The target was a PepSY domain-containing protein from Methylocystaceae.

Target sequence: MARRADPSGGVDCLNGREARRAIAEKRAVTLAQALRTARDAWPGEVIDYRLCTYDGRVAYELTLLADDGRVGRVRVSASDGALLGVR

Starting nanobody binder, numbered sequentially: QVQLVQSGGGLVQAGGSLRLSCAASVRLFDSFVFGWYRQAPGKQRELVADILFDGSANYADSGKGRFTISRDNAKNTVYLQMNRLKPEDTAVYYCHAILGFGGIPNAWGQGTQVTVSS

In silico complex, binder last:
């Protein structure tokens, strides 16, 4: 394998259908909550959002474009909406 | 391919109302997140409101309580109702669509001028 292969340790992002289903079934906090958390941390235009598994846990990965052109990537816990990081 | 066609702007007296429309030529309209942004002369573009695929909405402070975003999934159209307009609301307004989850990149409407005279 070219990288670590661990079902609980890998990064795996849901496709749109899977992600929207997970949100509708309340297996993740709403995208509205995730966007509020992300924009508070990195104000800007949302240019993508994903729902991904990190080490067996689900989080939103939101990509935002600031007014000055800088791109922020904000991770928000899908289980409780907490900010996990900005990079 | 996402195409967004805007209508409904114009010149209005302060205190008046306008409704902006954004007709989307898309499959899976119900799955998109839509937003309204505005850009005033000499200023950077800013979010006004967005509406998510579950119908929930977020509003920027500048229009909160005066502006309402809505979507009509049967007509593939997004609206921004703007009430009690102020001269500082003068801007070009853009509708925005994003599917997310690694899908189609952002799409923007052509822009519509809103001018609020005192």
């Amino acid at each position: 394998m070219a990288r670590r292969a661990d079902p609980s340790g890998g990064v795996d992002c849901l496709n749109g259908r899977e992600a929207r289903r997970a949100i509708a079934e309340k297996r993740a906090v709403t995208l509205a909550q995730a966007l509020r958390t992300a924009r508070d941390a990195w104000p800007g235009e949302v240019i993508d959002y994903r729902l991904c598994t990190y080490d067996g846990r689900v989080a939103y990965e939101l990509t935002l474009l600031a007014d000055d052109g800088r791109v922020g990537r904000v991770r928000v816990s899908a289980s409780d909406g907490a900010l996990l990081g900005v990079r | 391919q996402v195409q967004l066609v805007q209508s409904g702007g114009g010149l209005v007296q302060a205190g008046g109302s306008l409704r902006l429309s954004c007709a989307a030529s898309v499959r899976l309209f119900d799955s998109f997140v839509f937003g309204w942004y505005r850009q005033a002369p000499g200023k950077q573009r800013e979010l006004v409101a967005d509406i998510l695929f579950d119908g929930s909405a977020n509003y920027a402070d500048s229009g909160k309580g005066r502006f309402t975003i809505s979507r009509d999934n049967a007509k593939n159209t997004v609206y921004l109702q703007m009430n009690r307009l102020k001269p500082e609301d003068t801007a070009v307004y853009y509708c925005h669509a994003i599917l997310g989850f690694g899908g189609i990149p952002n799409a923007w409407g052509q822009g519509t001028q809103v001018t609020v005279s005192s």

All structures and binding outcomes described here were computed, not measured.

The binder with p.Ser31Ala/p.Asp50Asn/p.Phe53Tyr was predicted to be a far weaker hit than the starting design, which remained the current lead. Originally, binder Ser31 hydrogen-bonded to target Arg20, Asp50 formed a salt bridge with target Arg39, and Phe53 lay against target Arg20, Ile23 and Leu31. The candidate could not be placed reliably. Removing a hydroxyl and a negative charge that faced arginines may have contributed.

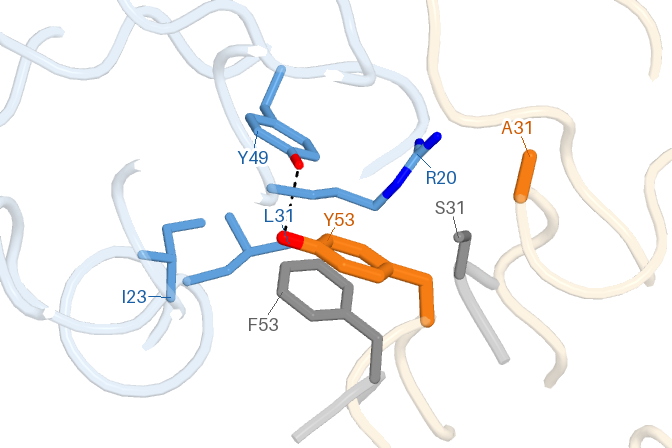
Binder p.Ser31Ala/p.Phe53Tyr near target Arg20, Ile23 and Leu31, with old side chains gray, new ones orange and target residues blue. These views use one predicted model apiece and draw its polar contacts as dashes; the discussion ignores those that don't recur across predictions.

The p.Gly100Lys/p.Phe101Trp variant was expected to bind far less avidly than the current lead. In CDR3, Gly100 had only grazed the target, whereas Phe101 had nestled among target Gly16, Ala19, Tyr49 and Arg50, its backbone hydrogen-bonding to target Asp48 and Tyr49. No dependable binding mode emerged, perhaps because the larger side chains crowded this loop.

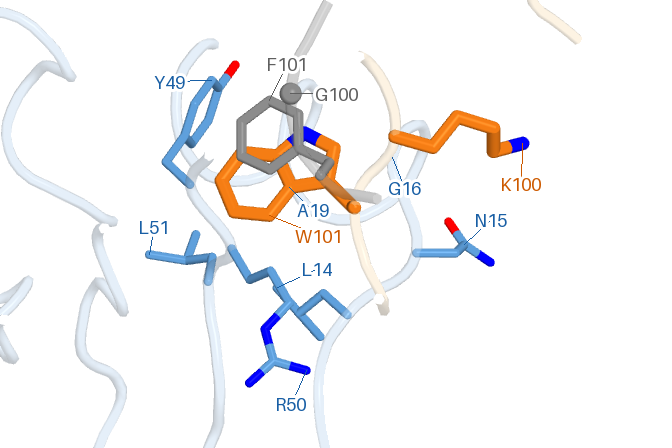
Binder p.Gly100Lys/p.Phe101Trp with target Gly16, Ala19, Tyr49 and Arg50.

For the p.Ser31Asp/p.Ile98Leu variant, predicted binding improved, and it became the current lead. In CDR1, Asp31 replaced the hydrogen bond to target Arg20 with a salt bridge. Binder Leu98 kept the packing against target Val46, Ile47 and Tyr49, though without the backbone hydrogen bond in this model. Charge pairing plausibly drove the gain, but neither mutation was tested alone.

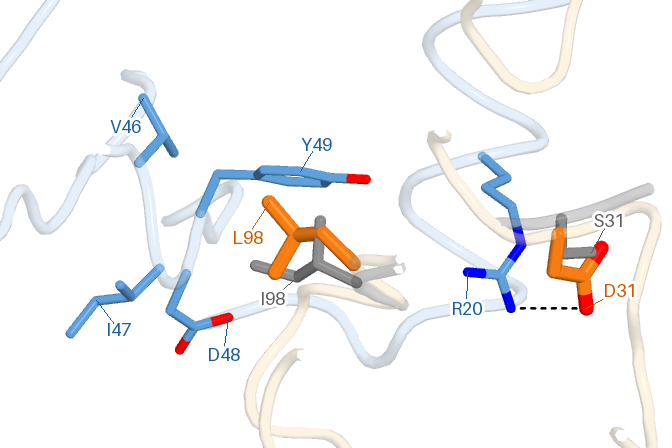
Binder p.Ser31Asp/p.Ile98Leu with target Arg20, Val46, Ile47 and Tyr49.

The computed outcome of p.Asp50Phe/p.Phe53Met/p.Ser56Ile against the current lead was strongly negative for binding. These CDR2 mutations removed the carboxylate paired with target Arg39 and the ring beside target Arg20 and Leu31, and enlarged a residue skimming target Ala32. The candidate's placement was uncertain, so the missing salt bridge was only a suspected cause.

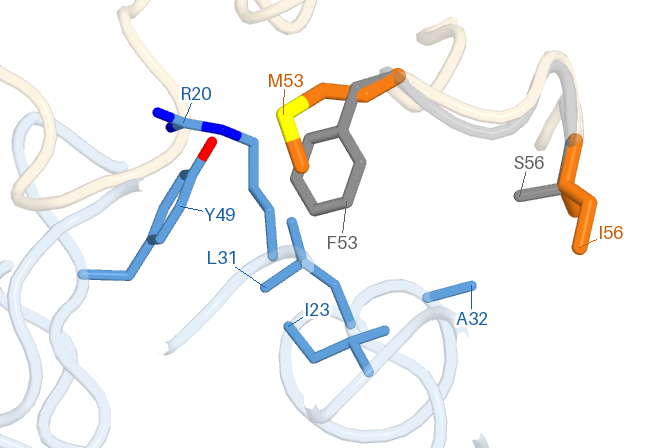
Binder p.Phe53Met/p.Ser56Ile, superimposed on the earlier pose, with target Arg20, Leu31 and Ala32.

The binder with p.Ser56Lys/p.Leu98Gly/p.Gly100Glu was modelled as a far weaker hit than the current lead. No credible complex was obtained. Glycine eliminated the binder side chain covering target Val46, Ile47 and Tyr49, and Glu100 may have brought a repelling charge toward target Asp48.

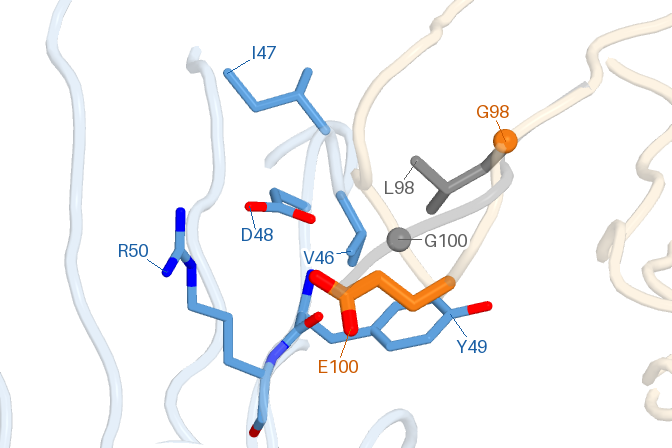
Binder p.Leu98Gly/p.Gly100Glu, superimposed on the earlier pose, with target Val46 through Arg50.

The p.His96Trp/p.Phe101Tyr variant was predicted to bind less avidly than the current lead. Binder residue 96 stayed in marginal contact with target Glu45 and Val46. Tyr101 reached target Asn15 and hydrogen-bonded to the backbone of target Leu51, but left target Arg20. Meanwhile, binder Val33 and Leu99 lost interactions with target Tyr49, and Leu98 with target Val46. The new bond apparently did not repay these losses.

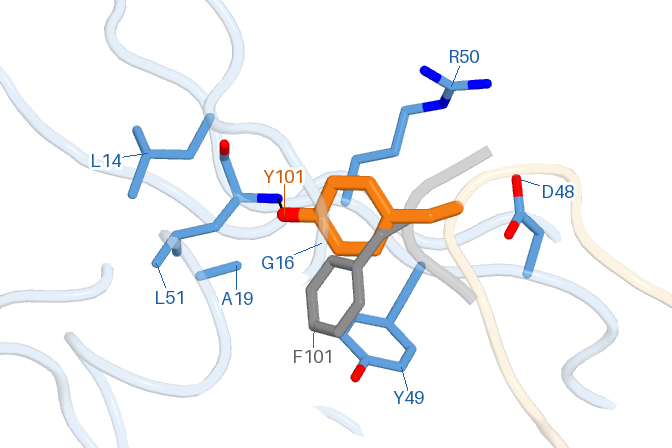
Binder p.Phe101Tyr with target Gly16, Ala19, Tyr49 and Leu51.

For the p.Val33Met variant, modelled binding improved, and the mutation was carried forward. Binder Val33 had rested on target Tyr49, and methionine kept this contact while extending to Leu35 on a target helix. Binder Asn58 also gained hydrogen bonds to target Arg36 and the target Ala32 backbone. A longer, flexible hydrophobic chain probably filled the space between strand and helix better.

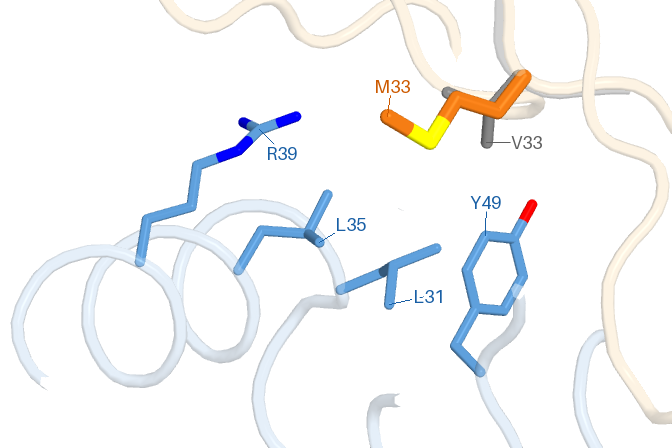
Binder p.Val33Met with target Leu31, Leu35, Arg39 and Tyr49.

Relative to the current lead, the computed effect of p.Asp31Trp/p.Phe53Tyr/p.Leu99Gln on binding was strongly negative. Binder Trp31 met target Tyr49 instead of pairing with target Arg20, Tyr53 retained only glancing contact, and Gln99 made no steady contact. The binder shifted, parting its Leu47 from target Arg39 and its Asn58 from target Ala32. This suggested that the contacts around target Arg20 helped orient the nanobody.

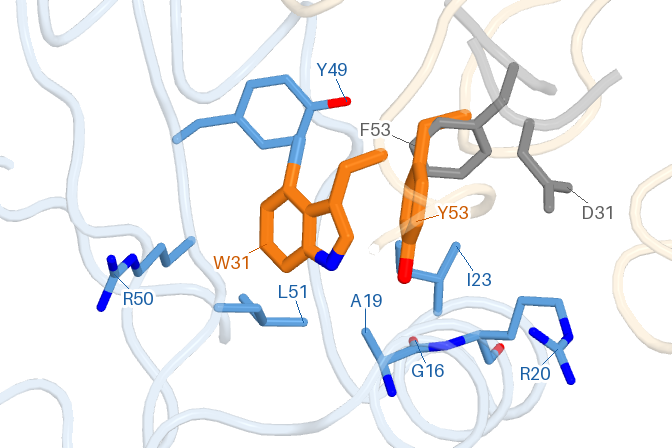
Binder p.Asp31Trp/p.Phe53Tyr with target Arg20, Ile23 and Tyr49.

The binder with p.Phe53Met/p.Gly100Ala was a far weaker predicted hit than the current lead. Its position on the target was unresolved. Methionine may have been a poor substitute for the flat ring against target Arg20, Ile23 and Leu31, or alanine may have restricted the binder backbone beside target Asp48 and Tyr49.

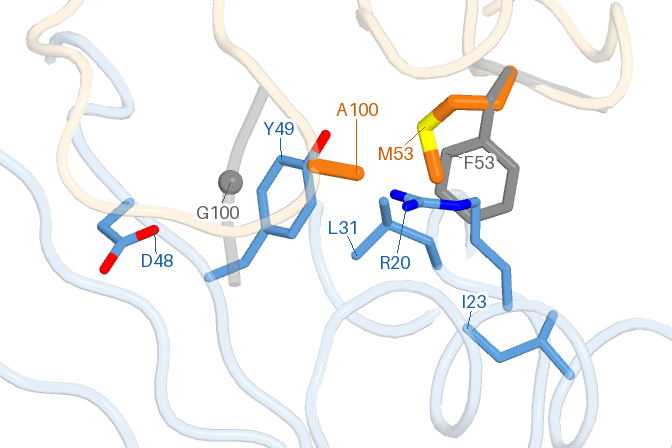
Binder p.Phe53Met/p.Gly100Ala, superimposed on the earlier pose, with target Arg20, Ile23, Leu31 and Tyr49.

The p.Ser56Asn/p.Ile104Thr variant was expected to bind more avidly than the current lead, and replaced it. Binder Asn56 brushed target Thr30 as well as Ala32, which serine had already skimmed, while residue 104 had no steady target contact before or after. These peripheral contacts did not explain the gain.

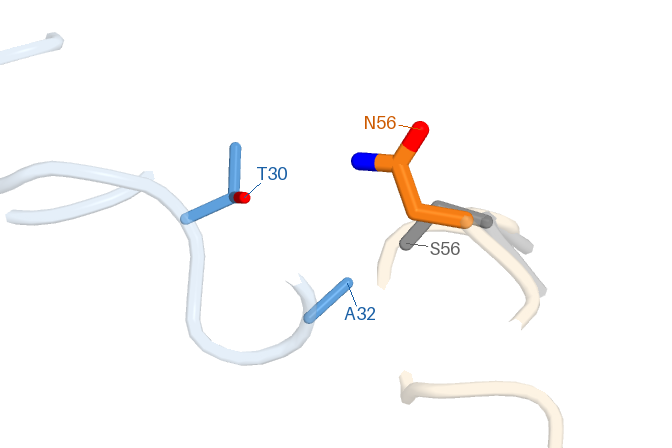
Binder p.Ser56Asn with target Thr30 and Ala32.

For the p.Leu98His/p.Phe101Trp variant, predicted binding deteriorated sharply. In the current lead, Leu98 lay along the target strand from Val46 to Tyr49, and Phe101 sat between that strand and the helix bearing target Gly16 and Ala19. The candidate had no well-defined placement. Polar histidine may have suited the strand poorly, and tryptophan may have been too bulky.

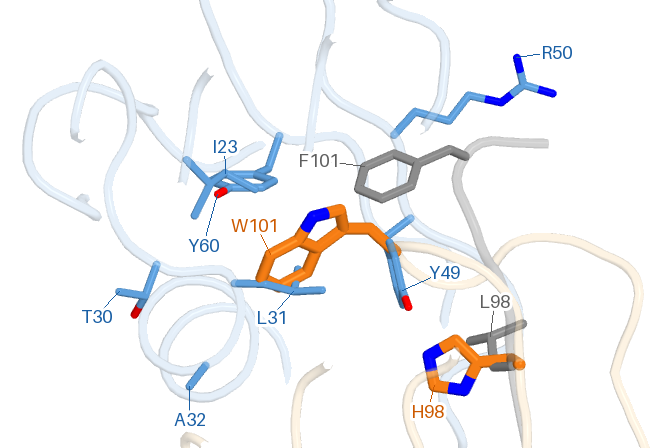
Binder p.Leu98His/p.Phe101Trp, superimposed on the earlier pose, with target Ile23, Leu31, Tyr49 and Arg50.

Computed against the current lead, p.Met33Ile was strongly negative for binding. Isoleucine still met target Tyr49 but contacted target Leu31 instead of Leu35. Binder Leu98 also lost its packing against target Asp48 and its backbone hydrogen bond to target Tyr49. Hydrophobicity alone thus seemed insufficient: like valine, isoleucine branches near the backbone and lacks methionine's reach.

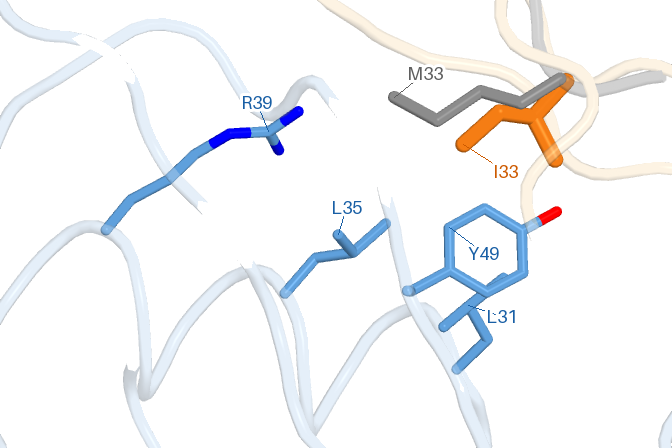
Binder p.Met33Ile with target Leu31, Leu35, Arg39 and Tyr49.

The binder with p.Gly102Arg was predicted to be a much weaker hit than the current lead. The Gly102 backbone had hydrogen-bonded to target Asp48. Arginine lost that bond, leaned on target Cys13 and put positive charge near target Arg4, while binder Asn106 lost its hydrogen bond to target Glu45. Repulsion and the loss of glycine's backbone freedom were both plausible causes.

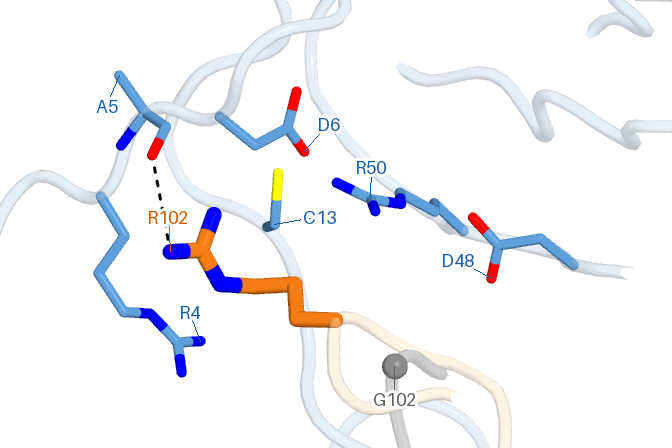
Binder p.Gly102Arg with target Arg4, Cys13 and Asp48.

The p.Met33Phe/p.Leu52Phe/p.Gly100Tyr variant was expected to bind much less avidly than the current lead. Binder Met33 and Leu52 had both contacted target Leu35, and Gly100 had lain beside target Asp48 and Tyr49. The added rings may have overfilled the interface, but no trustworthy complex was available to show where.

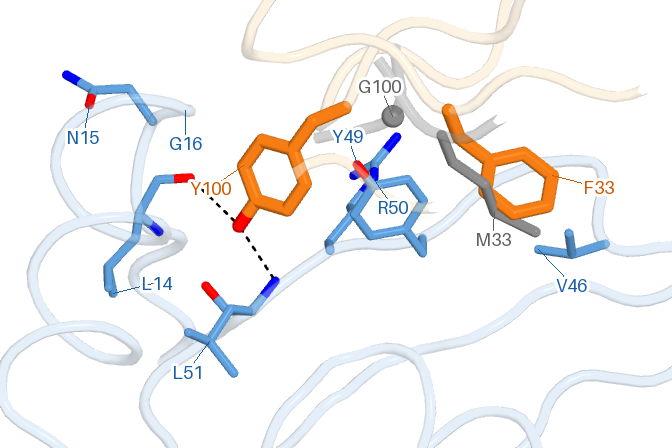
Binder p.Met33Phe/p.Gly100Tyr with target Gly16, Val46, Tyr49 and Arg50.

For the p.Phe101Gln variant, modelled binding fell far below that of the current lead. Glutamine preserved the backbone hydrogen bonds to target Asp48 and Tyr49 but no longer packed against target Ala19 or Tyr49. Binder Met33, Leu52 and Phe53 also lost some packing. This single mutation suggested that the backbone bonds were not enough without the nonpolar ring.

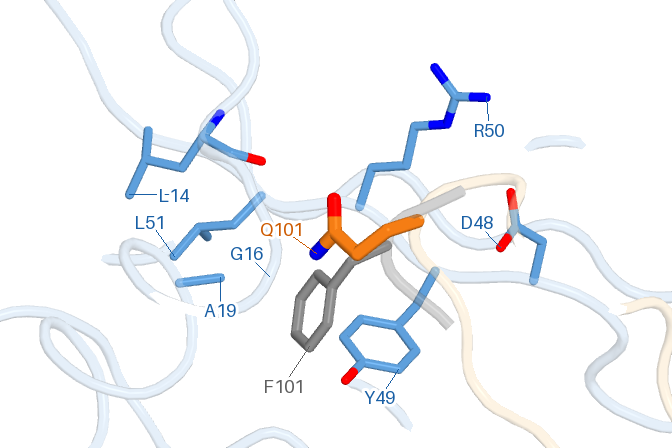
Binder p.Phe101Gln with target Gly16, Ala19, Asp48 and Tyr49.

The computed outcome of p.Leu52Phe/p.Ala57Thr/p.Leu99Arg was positive for binding, and this candidate became the current lead. Binder Phe52 covered target Leu31, Ala32 and Leu35, as leucine had, and Thr57 lightly met target Ala32 and Arg36. Arg99 kept the backbone hydrogen bond to target Tyr49, despite approaching the like-charged target Arg20. Binder Met33 exchanged target Leu35 for Val46, and binder Tyr37 gained a hydrogen bond to target Arg39. Fuller coverage of the helix may have helped, although no mutation could be credited individually.

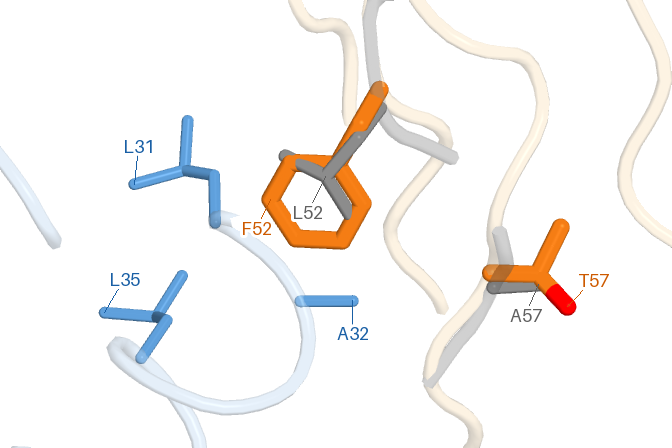
Binder p.Leu52Phe/p.Ala57Thr with target Leu31, Ala32 and Leu35.

The binder with p.Phe53Met/p.Gly100Pro/p.Asn106Ser was modelled as a far weaker hit than the current lead. Met53 held target Leu31 but lost target Arg20 and Ile23, Pro100 pressed against target Leu31 and Tyr49, and Ser106 still hydrogen-bonded to target Glu45. Binder Asp31 also lost its salt bridge, so disengagement from target Arg20 probably outweighed the new packing.

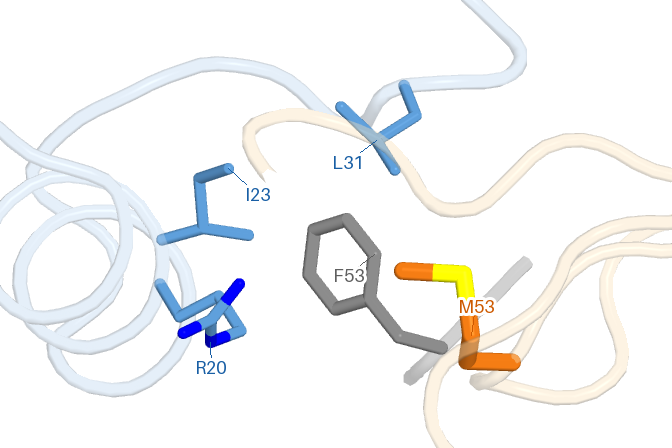
Binder p.Phe53Met with target Arg20, Ile23 and Leu31.

The best design overall carried p.Ser31Asp/p.Val33Met/p.Leu52Phe/p.Ser56Asn/p.Ala57Thr/p.Ile98Leu/p.Leu99Arg/p.Ile104Thr. It was predicted to bind far better than the starting nanobody, through a confidently modelled interface.

Final sequence: QVQLVQSGGGLVQAGGSLRLSCAASVRLFDDFMFGWYRQAPGKQRELVADIFFDGNTNYADSGKGRFTISRDNAKNTVYLQMNRLKPEDTAVYYCHALRGFGGTPNAWGQGTQVTVSS

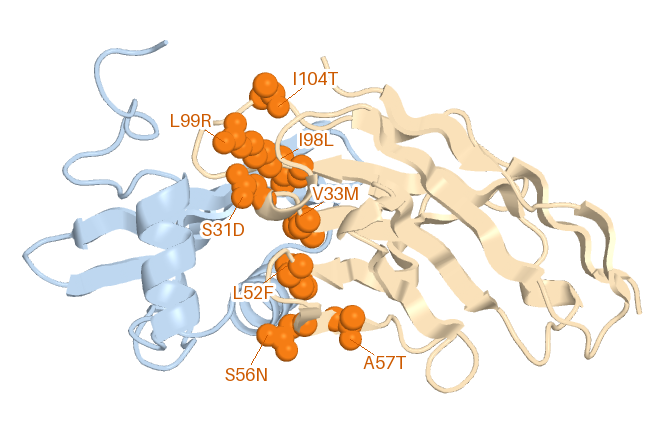
The final complex, with the target pale blue, the binder pale orange and side chains differing from the start as orange spheres.

Overall, the predictions favored a binder that followed the target strand around Tyr49, with an aliphatic side chain at binder position 98, phenylalanine at 101, glycine at 102, and backbone hydrogen bonds to target Asp48 and Tyr49. Flexible Met33 and hydrophobic Phe52 and Phe53 extended the binder's packing from this strand to the target helices. Acidic binder residues at 31 and 50 complemented target Arg20 and Arg39, while binder Asn58 and Asn106 hydrogen-bonded to target Arg36 and Glu45, respectively.

The predictions most clearly disfavored binder Ile33, Gln101 and Arg102, each tested alone. Every candidate that replaced binder Asp50, Phe53 or Gly100, enlarged Phe101, or put glycine or histidine at 98 also fared worse, although those mutations always came with others.